# Antibody mutations against a helical surface of dihydroorotate dehydrogenase

The surface covered by this antibody Fv consists of two helical stretches and nearby loops, where charged side chains mingle with small and hydrophobic ones. It belongs to dihydroorotate dehydrogenase from Hyphomicrobiales, and the sequence used may represent a single domain. Nothing here is measured: all structures and all changes in binding come from computation.

Target: MEDTELPVLIYTTFASLDDAKTVGGALVDARLAACVNVFPGMVSIYQWEGVRETADEVAMIVKTRAGLTDAVLTEVKRLHPYEVPALLVLPTQGGGAEYCAWIVEETQAGPQGGRV

Starting design: VH: DVQLQESGPSLVKPSQTLSLTCSVTGDSISDDYWSWIRKFPGNRLEYMGYVLDEELLAYNPSLKSRISITRDTSKNQYYLDLNSVTTEDTATYYCANGKMKYWGQGTLVTVSA VL: DIVLTQSPATLSVTPGNSVSLSCRASQSVSKLFHWYQQKSHESPRLLIKFASRRVSGIPSRFSGSGSGTDFTLSINSVETEDFGMYFCQQFRGIIMTFGGGTKLEIK

In silico complex, binder last:
Amino acid sequence: MEDTELPVLIYTTFASLDDAKTVGGALVDARLAACVNVFPGMVSIYQWEGVRETADEVAMIVKTRAGLTDAVLTEVKRLHPYEVPALLVLPTQGGGAEYCAWIVEETQAGPQGGRV
Amino acid sequence: DVQLQESGPSLVKPSQTLSLTCSVTGDSISDDYWSWIRKFPGNRLEYMGYVLDEELLAYNPSLKSRISITRDTSKNQYYLDLNSVTTEDTATYYCANGKMKYWGQGTLVTVSA
Amino acid sequence: DIVLTQSPATLSVTPGNSVSLSCRASQSVSKLFHWYQQKSHESPRLLIKFASRRVSGIPSRFSGSGSGTDFTLSINSVETEDFGMYFCQQFRGIIMTFGGGTKLEIK
Repeated sequence: MEDTELPVLIYTTFASLDDAKTVGGALVDARLAACVNVFPGMVSIYQWEGVRETADEVAMIVKTRAGLTDAVLTEVKRLHPYEVPALLVLPTQGGGAEYCAWIVEETQAGPQGGRV
Repeated sequence: DVQLQESGPSLVKPSQTLSLTCSVTGDSISDDYWSWIRKFPGNRLEYMGYVLDEELLAYNPSLKSRISITRDTSKNQYYLDLNSVTTEDTATYYCANGKMKYWGQGTLVTVSA
Repeated sequence: DIVLTQSPATLSVTPGNSVSLSCRASQSVSKLFHWYQQKSHESPRLLIKFASRRVSGIPSRFSGSGSGTDFTLSINSVETEDFGMYFCQQFRGIIMTFGGGTKLEIK
């Protein structure tokens, strides 16, 4: 398996399940992701302007091949309701052979519209 | 805060290259992707494409063989080159940031012999 | 290409009355959809983002609704400053597209 075909996970978060479904659906339809996993019921705890805050959010994990990492990051940034969304790349050392092959198969066409 | 301004020639001859500059102030262009849009006579808007960096860009397929969008982060500018223009390329050209919240004022480019 | 069809092309209204502008997409764009206003000799101004979220500084008389293929911009009690062009835009596709515009003019 070439390095560009290794699975990669991309982590992001949303304020609502509807936002996550909208962005996740667009990524799958564009074949930038083989699938996305959306996890409602997440609680974010962080410091904001000196105050610790707690917010209900939705996590999303994008499953794609490593060669599409930058394309996925760009597209999530473009579609995301936040000005500066959480976007973290989690590399893998591979996984189950049939599952990894499926990820490669579902991401073969890449995005439409002239991306290079 | 963020301001964009188009500059370049207002008149271009057919078959030549239309070249425009967008100057950005109030933010660094390295932190976003940046677009070109044009408005034809008759009020039709066309999205032309964007640039994030040399490898992350997209062009409208109708323009793909003729268009190049590039940037220079040291000057905080990005550029449009449109080759082999015809009178059908006469339009007002706008630059805009990635979320299309901030637009330049627009520059009319007329393609005429 | 995702085609956006705006209707009507021109809408004449007396200030104080309310109007609705329609935009239809050739395929679903979910809520990846914006409304813009463009007055004479000005650049487009983002009014409503993500189909229904009013941009900061936009008066509350503007509202947007819809998802998928059918979208509406509503202006309650039109003011004289509201006359001009209104464009819809989808950004679900990598190459964004705009509607043909609706001209809002004084009756």

Residues are numbered sequentially along each chain, without an antibody numbering scheme. Each step is compared with the baseline, the best design up to that point.

## Tyrosine at light-chain 92

Tyrosine in place of light-chain Arg92, in CDR-L3, scores above the starting design and becomes the baseline. The arginine forms a salt bridge with target Asp29 and a backbone hydrogen bond to target Arg78. Tyrosine instead packs against target Ala26 and Asp29 and hydrogen-bonds to the latter, while light-chain Ser30 gains a hydrogen bond to target Thr22. The ring probably helps by covering the helix while still offering the carboxylate a partner.

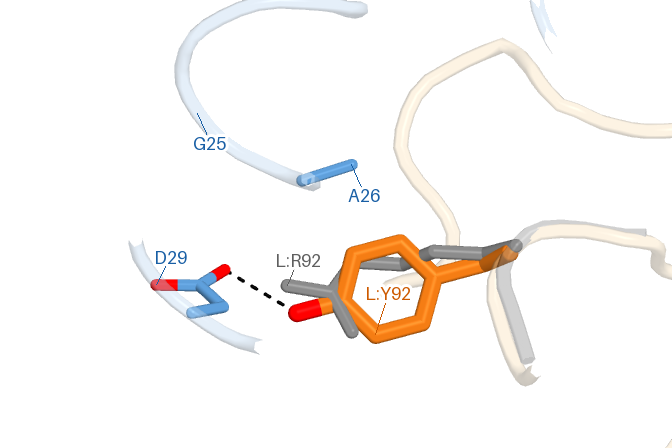
Tyrosine (orange) replaces light-chain Arg92 (gray) beside target Gly25, Ala26 and Asp29 (blue). These views use one predicted model apiece and draw its polar contacts as dashes; some don't hold up in repeat predictions, and the text doesn't count them.

## Leucine at light-chain 94

Leucine in place of light-chain Ile94 leaves predicted affinity about level, and is not kept. Packing moves from target Arg115 to Gln112, apparently an even trade between similar hydrophobic side chains.

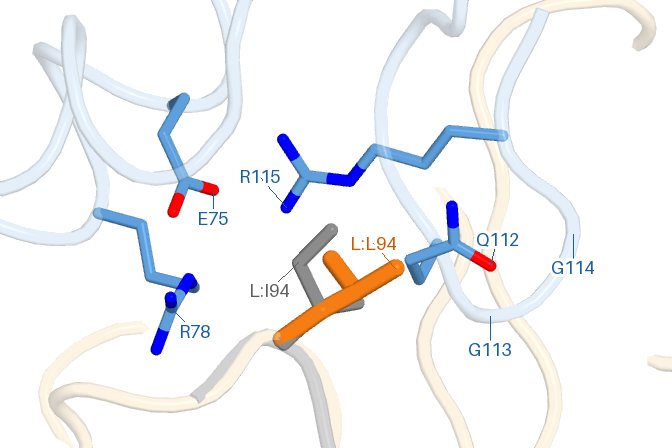
Leucine replaces light-chain Ile94 near target Glu75, Arg78 and Gln112 to Arg115.

## Aspartate at heavy-chain 54

With aspartate in place of heavy-chain Glu54, the design scores much as before, so the baseline stands. Neither acidic residue contacts the target steadily, and a backbone hydrogen bond gained between light-chain Tyr92 and target Arg78 brings no evident benefit.

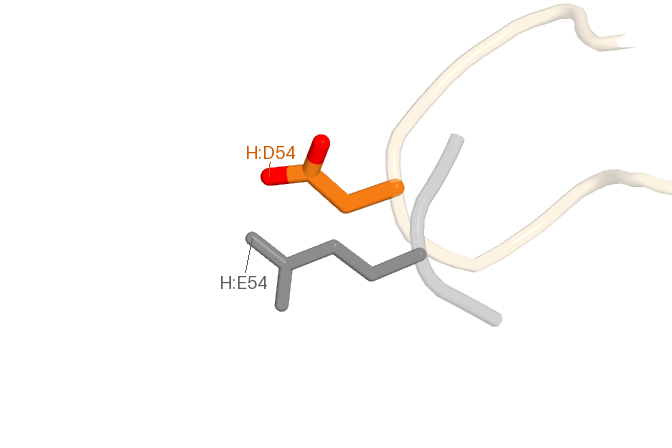
Aspartate replaces heavy-chain Glu54, with no target residue close enough to draw.

## Alanine at light-chain 91

Alanine in place of light-chain Phe91 scores far below the baseline and is discarded. The backbone hydrogen bond to target Arg78 survives, but packing against target Leu79 disappears. A methyl group presumably cannot fill the hydrophobic space that the ring occupies.

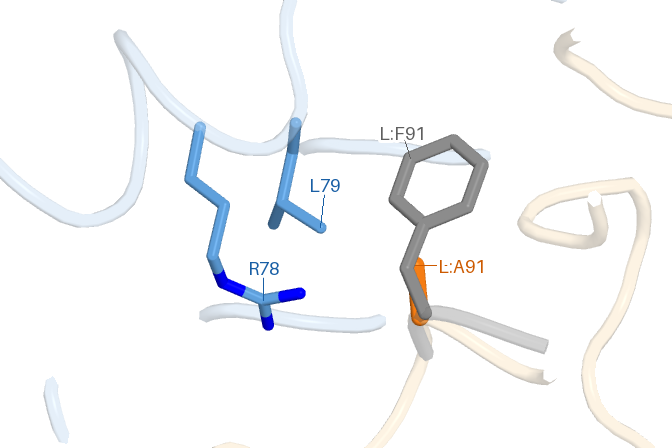
Alanine replaces light-chain Phe91 beside target Arg78 and Leu79.

## Histidine at heavy-chain 33

Histidine in place of heavy-chain Tyr33 makes little difference to predicted affinity, and tyrosine stays. Both rings pack against target Arg78, suggesting that a smaller flat side chain can serve here.

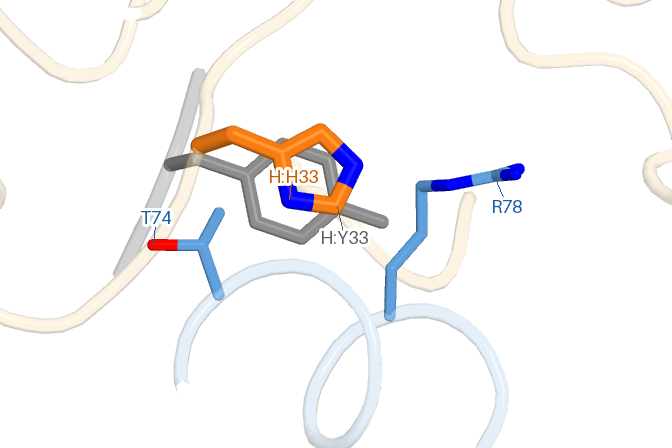
Histidine replaces heavy-chain Tyr33 near target Thr74 and Arg78.

## Mutations at heavy-chain 56 and light-chain 91, 94 and 96

This step puts phenylalanine in place of heavy-chain Leu56, valine in place of light-chain Phe91, and leucine in place of both light-chain Ile94 and Met96. Predicted affinity is far lower, and the set is dropped.

The binder shifts, taking heavy-chain 56 from target Asp70 to Leu68, Ala71 and Pro111. Heavy-chain Asp31 and Lys99 lose their hydrogen bonds to the target. Light-chain Val91 loses target Leu79, as alanine does, which makes it a plausible but unisolated cause.

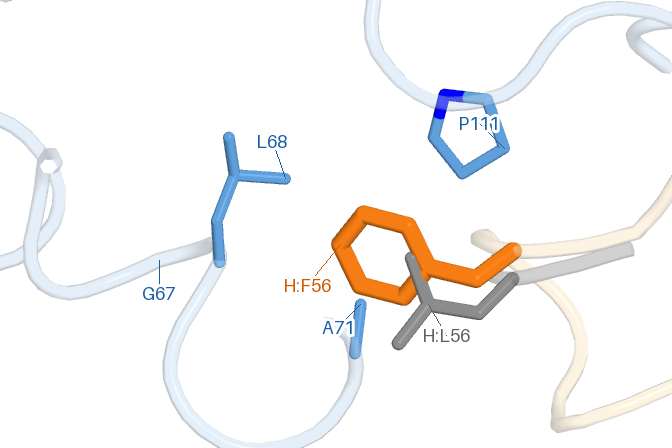
Phenylalanine replaces heavy-chain Leu56 near target Gly67, Leu68, Ala71 and Pro111, with the old binder laid onto the new pose.

## Leucine at light-chain 50

Leucine in place of light-chain Phe50, in CDR-L2, scores below the baseline and is not retained. The ring spans target Leu79 and Pro81, whereas leucine reaches only the proline. Light-chain Ser30 also loses its bond to target Thr22. Hydrophobicity alone seems insufficient without the breadth of a ring.

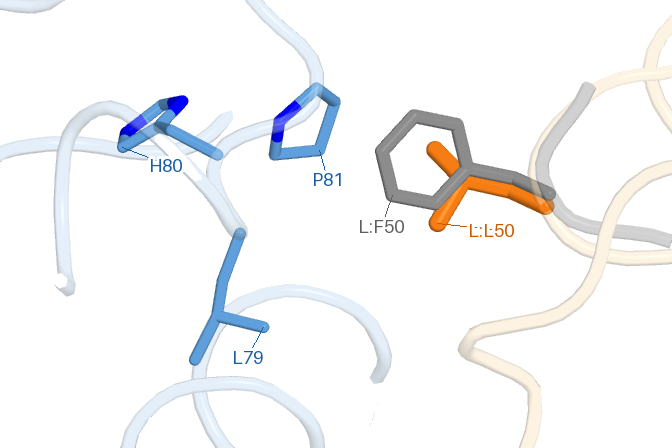
Leucine replaces light-chain Phe50 beside target Leu79, His80 and Pro81.

## Glycine at light-chain 30

Predicted affinity is higher with glycine in place of light-chain Ser30, and this design becomes the baseline. The hydrogen bond to target Thr22 gives way to a glancing contact. Elsewhere, light-chain Phe50 adds packing against target His80, and light-chain Arg53 exchanges its salt bridge with target Asp19 for a hydrogen bond to the Pro81 backbone. Heavy-chain Leu56 reaches target Ala71, although heavy-chain Asp31 and Lys99 lose bonds to target Lys77 and His80, respectively.

Glycine may let the light chain settle more closely, but these mixed changes do not establish why it helps.

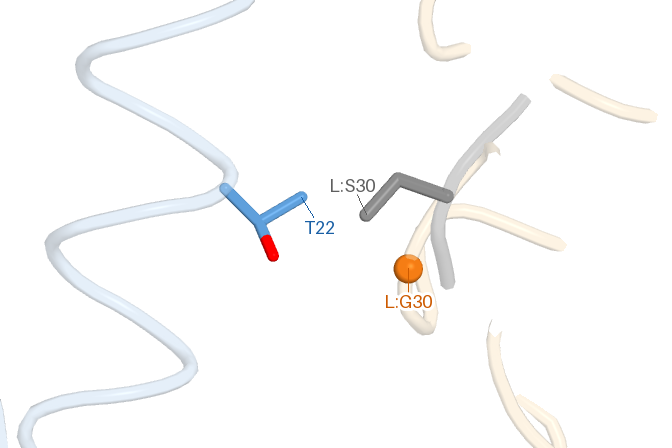
Glycine replaces light-chain Ser30 beside target Thr22.

## Alanine at light-chain 91 alongside Gly30

On the new baseline, alanine in place of light-chain Phe91 again gives much lower predicted affinity and is rejected. Packing against target Leu79 is lost once more, and a new hydrogen bond from heavy-chain Tyr33 to target Arg78 does not compensate.

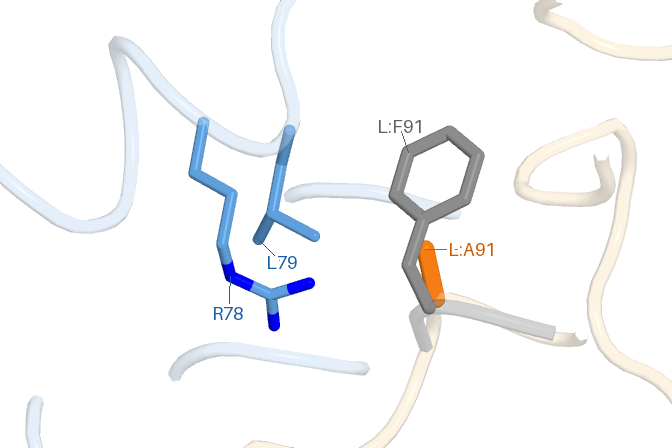
Alanine replaces light-chain Phe91 next to target Arg78 and Leu79.

## Methionine at heavy-chain 57

Methionine in place of heavy-chain Leu57 scores on a par with the baseline, which is retained. The flexible side chain rests against target Gly114 instead of Val116, so no particular contact with the target's tail appears essential here.

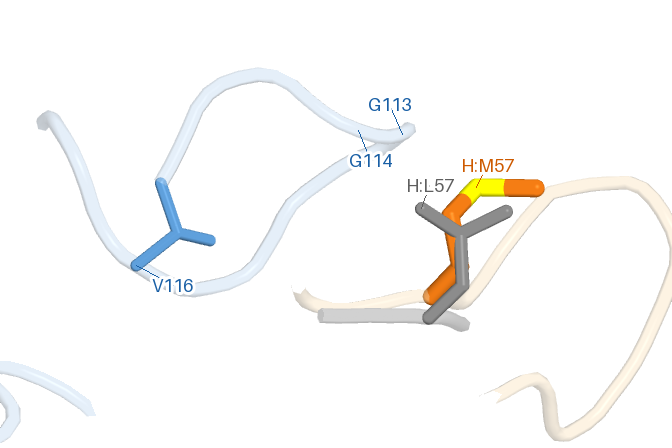
Methionine replaces heavy-chain Leu57 near target Gly113, Gly114 and Val116.

## Mutations at heavy-chain 52 and 99 and light-chain 50 and 94

Valine in place of heavy-chain Leu52 and methionine in place of heavy-chain Lys99 accompany glutamate in place of light-chain Phe50 and lysine in place of light-chain Ile94. Together they score far below the baseline and are abandoned.

Heavy-chain Met99 cannot reproduce lysine's hydrogen bond to the target Lys77 backbone. Light-chain Glu50 keeps target Pro81 but loses Leu79 and His80, bringing a charge to a site that seems to prefer a ring. Contacts at the other mutated positions scarcely change, though blame cannot be apportioned.

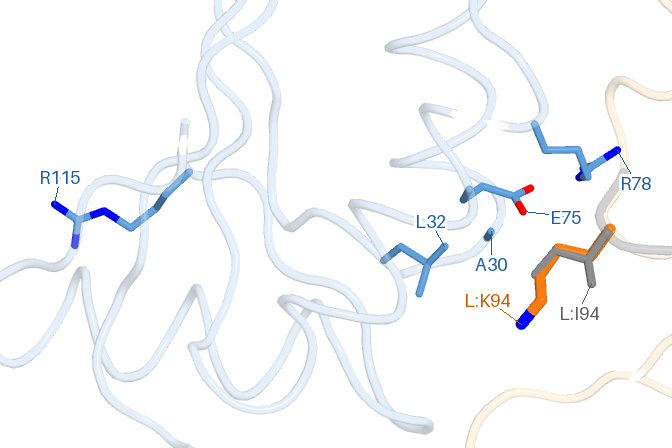
Lysine replaces light-chain Ile94 near target Ala30, Leu32, Glu75, Arg78 and Arg115.

## Mutations at light-chain 91 to 94

The light chain receives methionine in place of Phe91, isoleucine in place of Tyr92, asparagine in place of Gly93 and valine in place of Ile94. Predicted affinity is markedly lower, and none is kept.

Light-chain Met91 still packs against target Leu79, and backbone bonds to target Arg78 persist. However, light-chain Ile92 only grazes the surface, giving up tyrosine's packing and its hydrogen bonds to target Ala26 and Asp29, while light-chain Val94 loses target Ala30. Weaker coverage of this helix is a likely contributor.

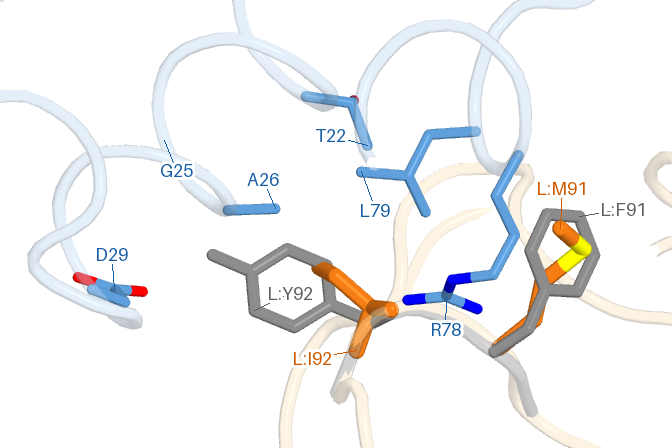
Isoleucine and methionine replace light-chain Tyr92 and Phe91 near target Thr22, Gly25, Ala26, Asp29, Arg78 and Leu79.

## Isoleucine at heavy-chain 57

Isoleucine in place of heavy-chain Leu57 scores about the same, leaving the baseline intact. The pose moves, packing against target Val116 yields to faint contact with Gly113 and Gly114, and heavy-chain Leu56 leaves target Asp70. This edge of the interface appears tolerant.

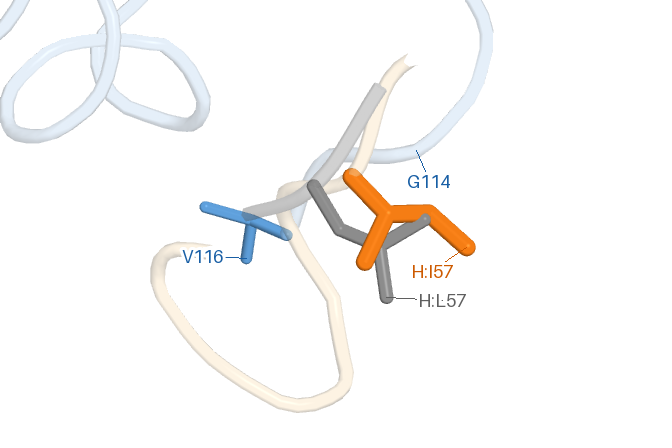
Isoleucine replaces heavy-chain Leu57 near target Gly114 and Val116.

## Mutations at heavy-chain 33, 57 and 58 and light-chain 91

Aspartate in place of heavy-chain Tyr33, threonine in place of both heavy-chain Leu57 and Ala58, and glutamine in place of light-chain Phe91 together score below the baseline and are set aside.

In a shifted pose, heavy-chain Asp33 gains a salt bridge with target Arg78, while both threonines merely brush target Gln112. Light-chain Gln91 still meets target Leu79, but with a polar side chain. Light-chain Gly93 loses its bond to target Arg78, and light-chain Ile94 leaves target Ala30. The new charge pair apparently cannot offset the other changes.

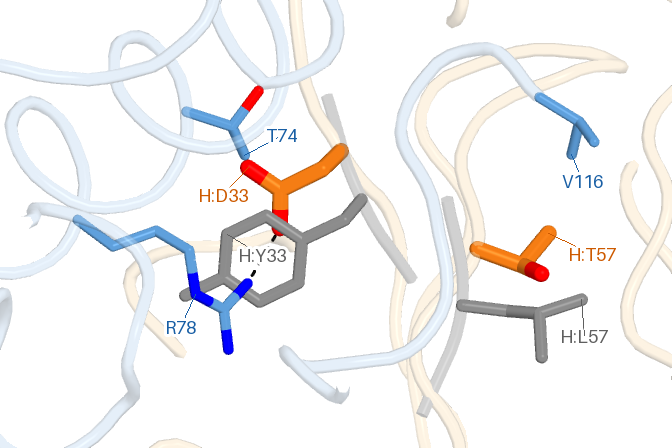
Aspartate and threonine replace heavy-chain Tyr33 and Leu57 near target Thr74, Arg78 and Val116.

## Glutamine at light-chain 94

Predicted affinity holds steady with glutamine in place of light-chain Ile94, and isoleucine remains. Both pack against target Ala30, so this position seems to accept a polar residue. Heavy-chain Leu57 loses target Val116 at no apparent cost.

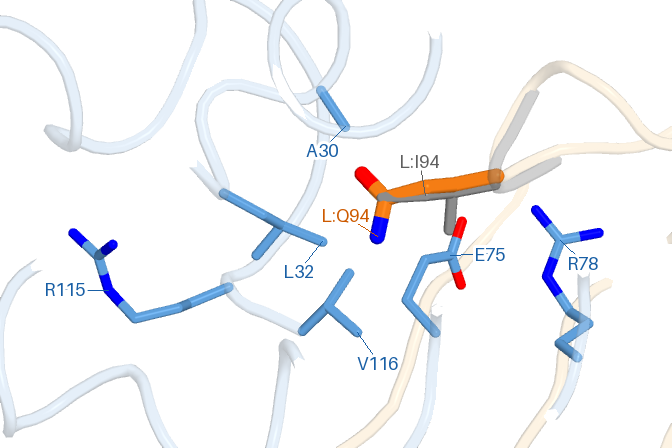
Glutamine replaces light-chain Ile94 near target Ala30, Leu32, Glu75, Arg78, Arg115 and Val116.

## Mutations at heavy-chain 54, 56 and 57 and light-chain 94

The heavy chain takes aspartate in place of Glu54, phenylalanine in place of Leu56 and methionine in place of Leu57, with leucine in place of light-chain Ile94. The combination scores above the baseline and replaces it.

As the pose shifts, heavy-chain Phe56 keeps target Ala71 and releases Asp70. Heavy-chain Leu52 also reaches that alanine, and heavy-chain Tyr33 gains target Glu75, while heavy-chain Lys99 loses its bond to target Lys77. A ring could suit the small, nonpolar alanine, and the other three mutations are each neutral alone. Yet heavy-chain Phe56 is never tested singly, so the credit belongs to the set.

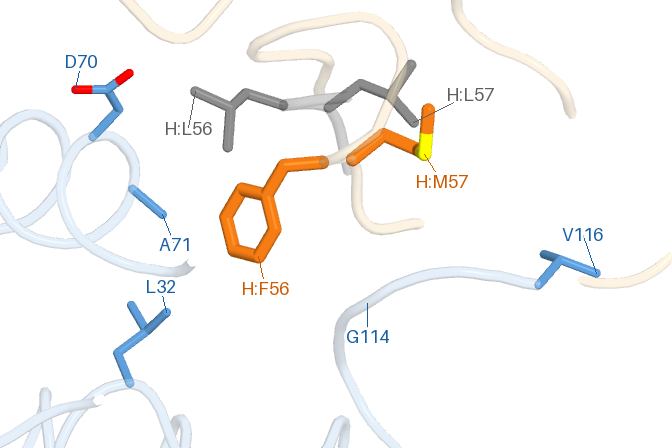
Phenylalanine and methionine replace heavy-chain Leu56 and Leu57 near target Leu32, Asp70, Ala71, Gly114 and Val116.

## Mutations at heavy-chain 32 and 99 and light-chain 50 and 53

With phenylalanine in place of heavy-chain Asp32, asparagine in place of heavy-chain Lys99, and tyrosine in place of both light-chain Phe50 and Arg53, predicted affinity is lower. The baseline stands.

Heavy-chain Phe32 gains packing against target Thr74, Lys77 and Arg78, and light-chain Tyr50 adds hydrogen bonds to the target backbone at Leu79 and His80. Against this, light-chain Tyr53 loses arginine's hold on target Pro81, heavy-chain Asn99 has no stable contact, and light-chain Lys49 loses its salt bridge with target Glu83. Losses along this target loop may outweigh the gains.

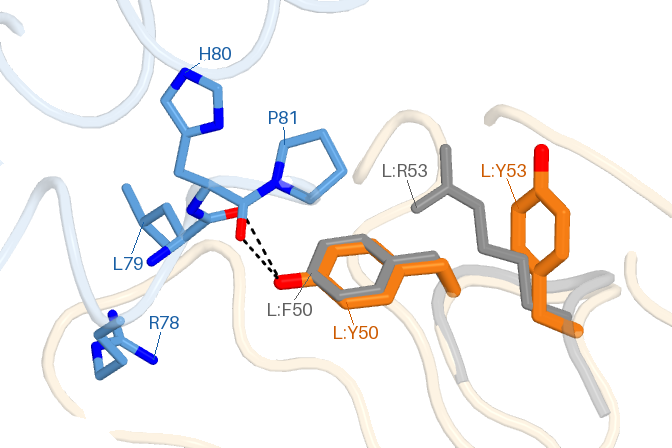
Tyrosines replace light-chain Phe50 and Arg53 beside target Arg78, Leu79, His80 and Pro81.

## The final design and the target's preferences

The best design carries light-chain Gly30, Tyr92 and Leu94 with heavy-chain Asp54, Phe56 and Met57. It scores far above the start, and its interface is predicted with confidence.

Final design: VH: DVQLQESGPSLVKPSQTLSLTCSVTGDSISDDYWSWIRKFPGNRLEYMGYVLDDEFMAYNPSLKSRISITRDTSKNQYYLDLNSVTTEDTATYYCANGKMKYWGQGTLVTVSA VL: DIVLTQSPATLSVTPGNSVSLSCRASQSVGKLFHWYQQKSHESPRLLIKFASRRVSGIPSRFSGSGSGTDFTLSINSVETEDFGMYFCQQFYGLIMTFGGGTKLEIK

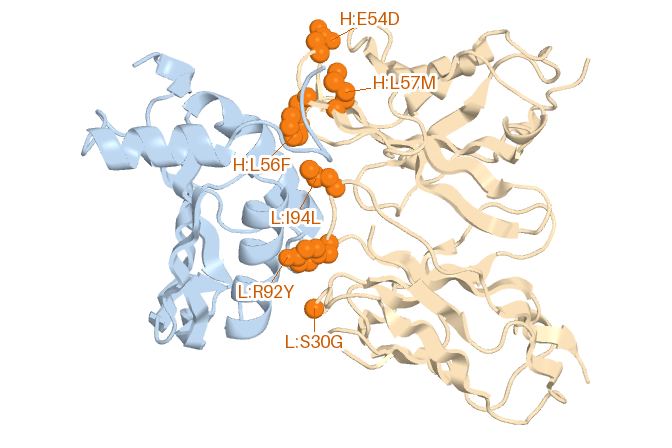
The final complex shows the target in pale blue, the binder in pale orange and the side chains that differ from the start as orange spheres.

The predictions favor aromatic residues at three light-chain positions: Phe91 against target Leu79, Phe50 across target Leu79 to Pro81, and Tyr92 along target Thr22 to Asp29, where it also forms hydrogen bonds. They favor glycine over serine at light-chain 30. Around this core, the backbones of light-chain 91 and 93 hold target Arg78, while light-chain Arg53 and Lys49 engage target Pro81 and Glu83.

On the heavy chain, the predictions support a ring at 33 against target Arg78 and, less certainly, hydrophobic residues at 52 and 56 over target Ala71. Heavy-chain 54 and 57 and light-chain 94 tolerate the single mutations tried. What the predictions disfavor most clearly is shrinking light-chain Phe91 or removing the ring at light-chain 50, and new polar contacts do not by themselves ensure higher predicted affinity.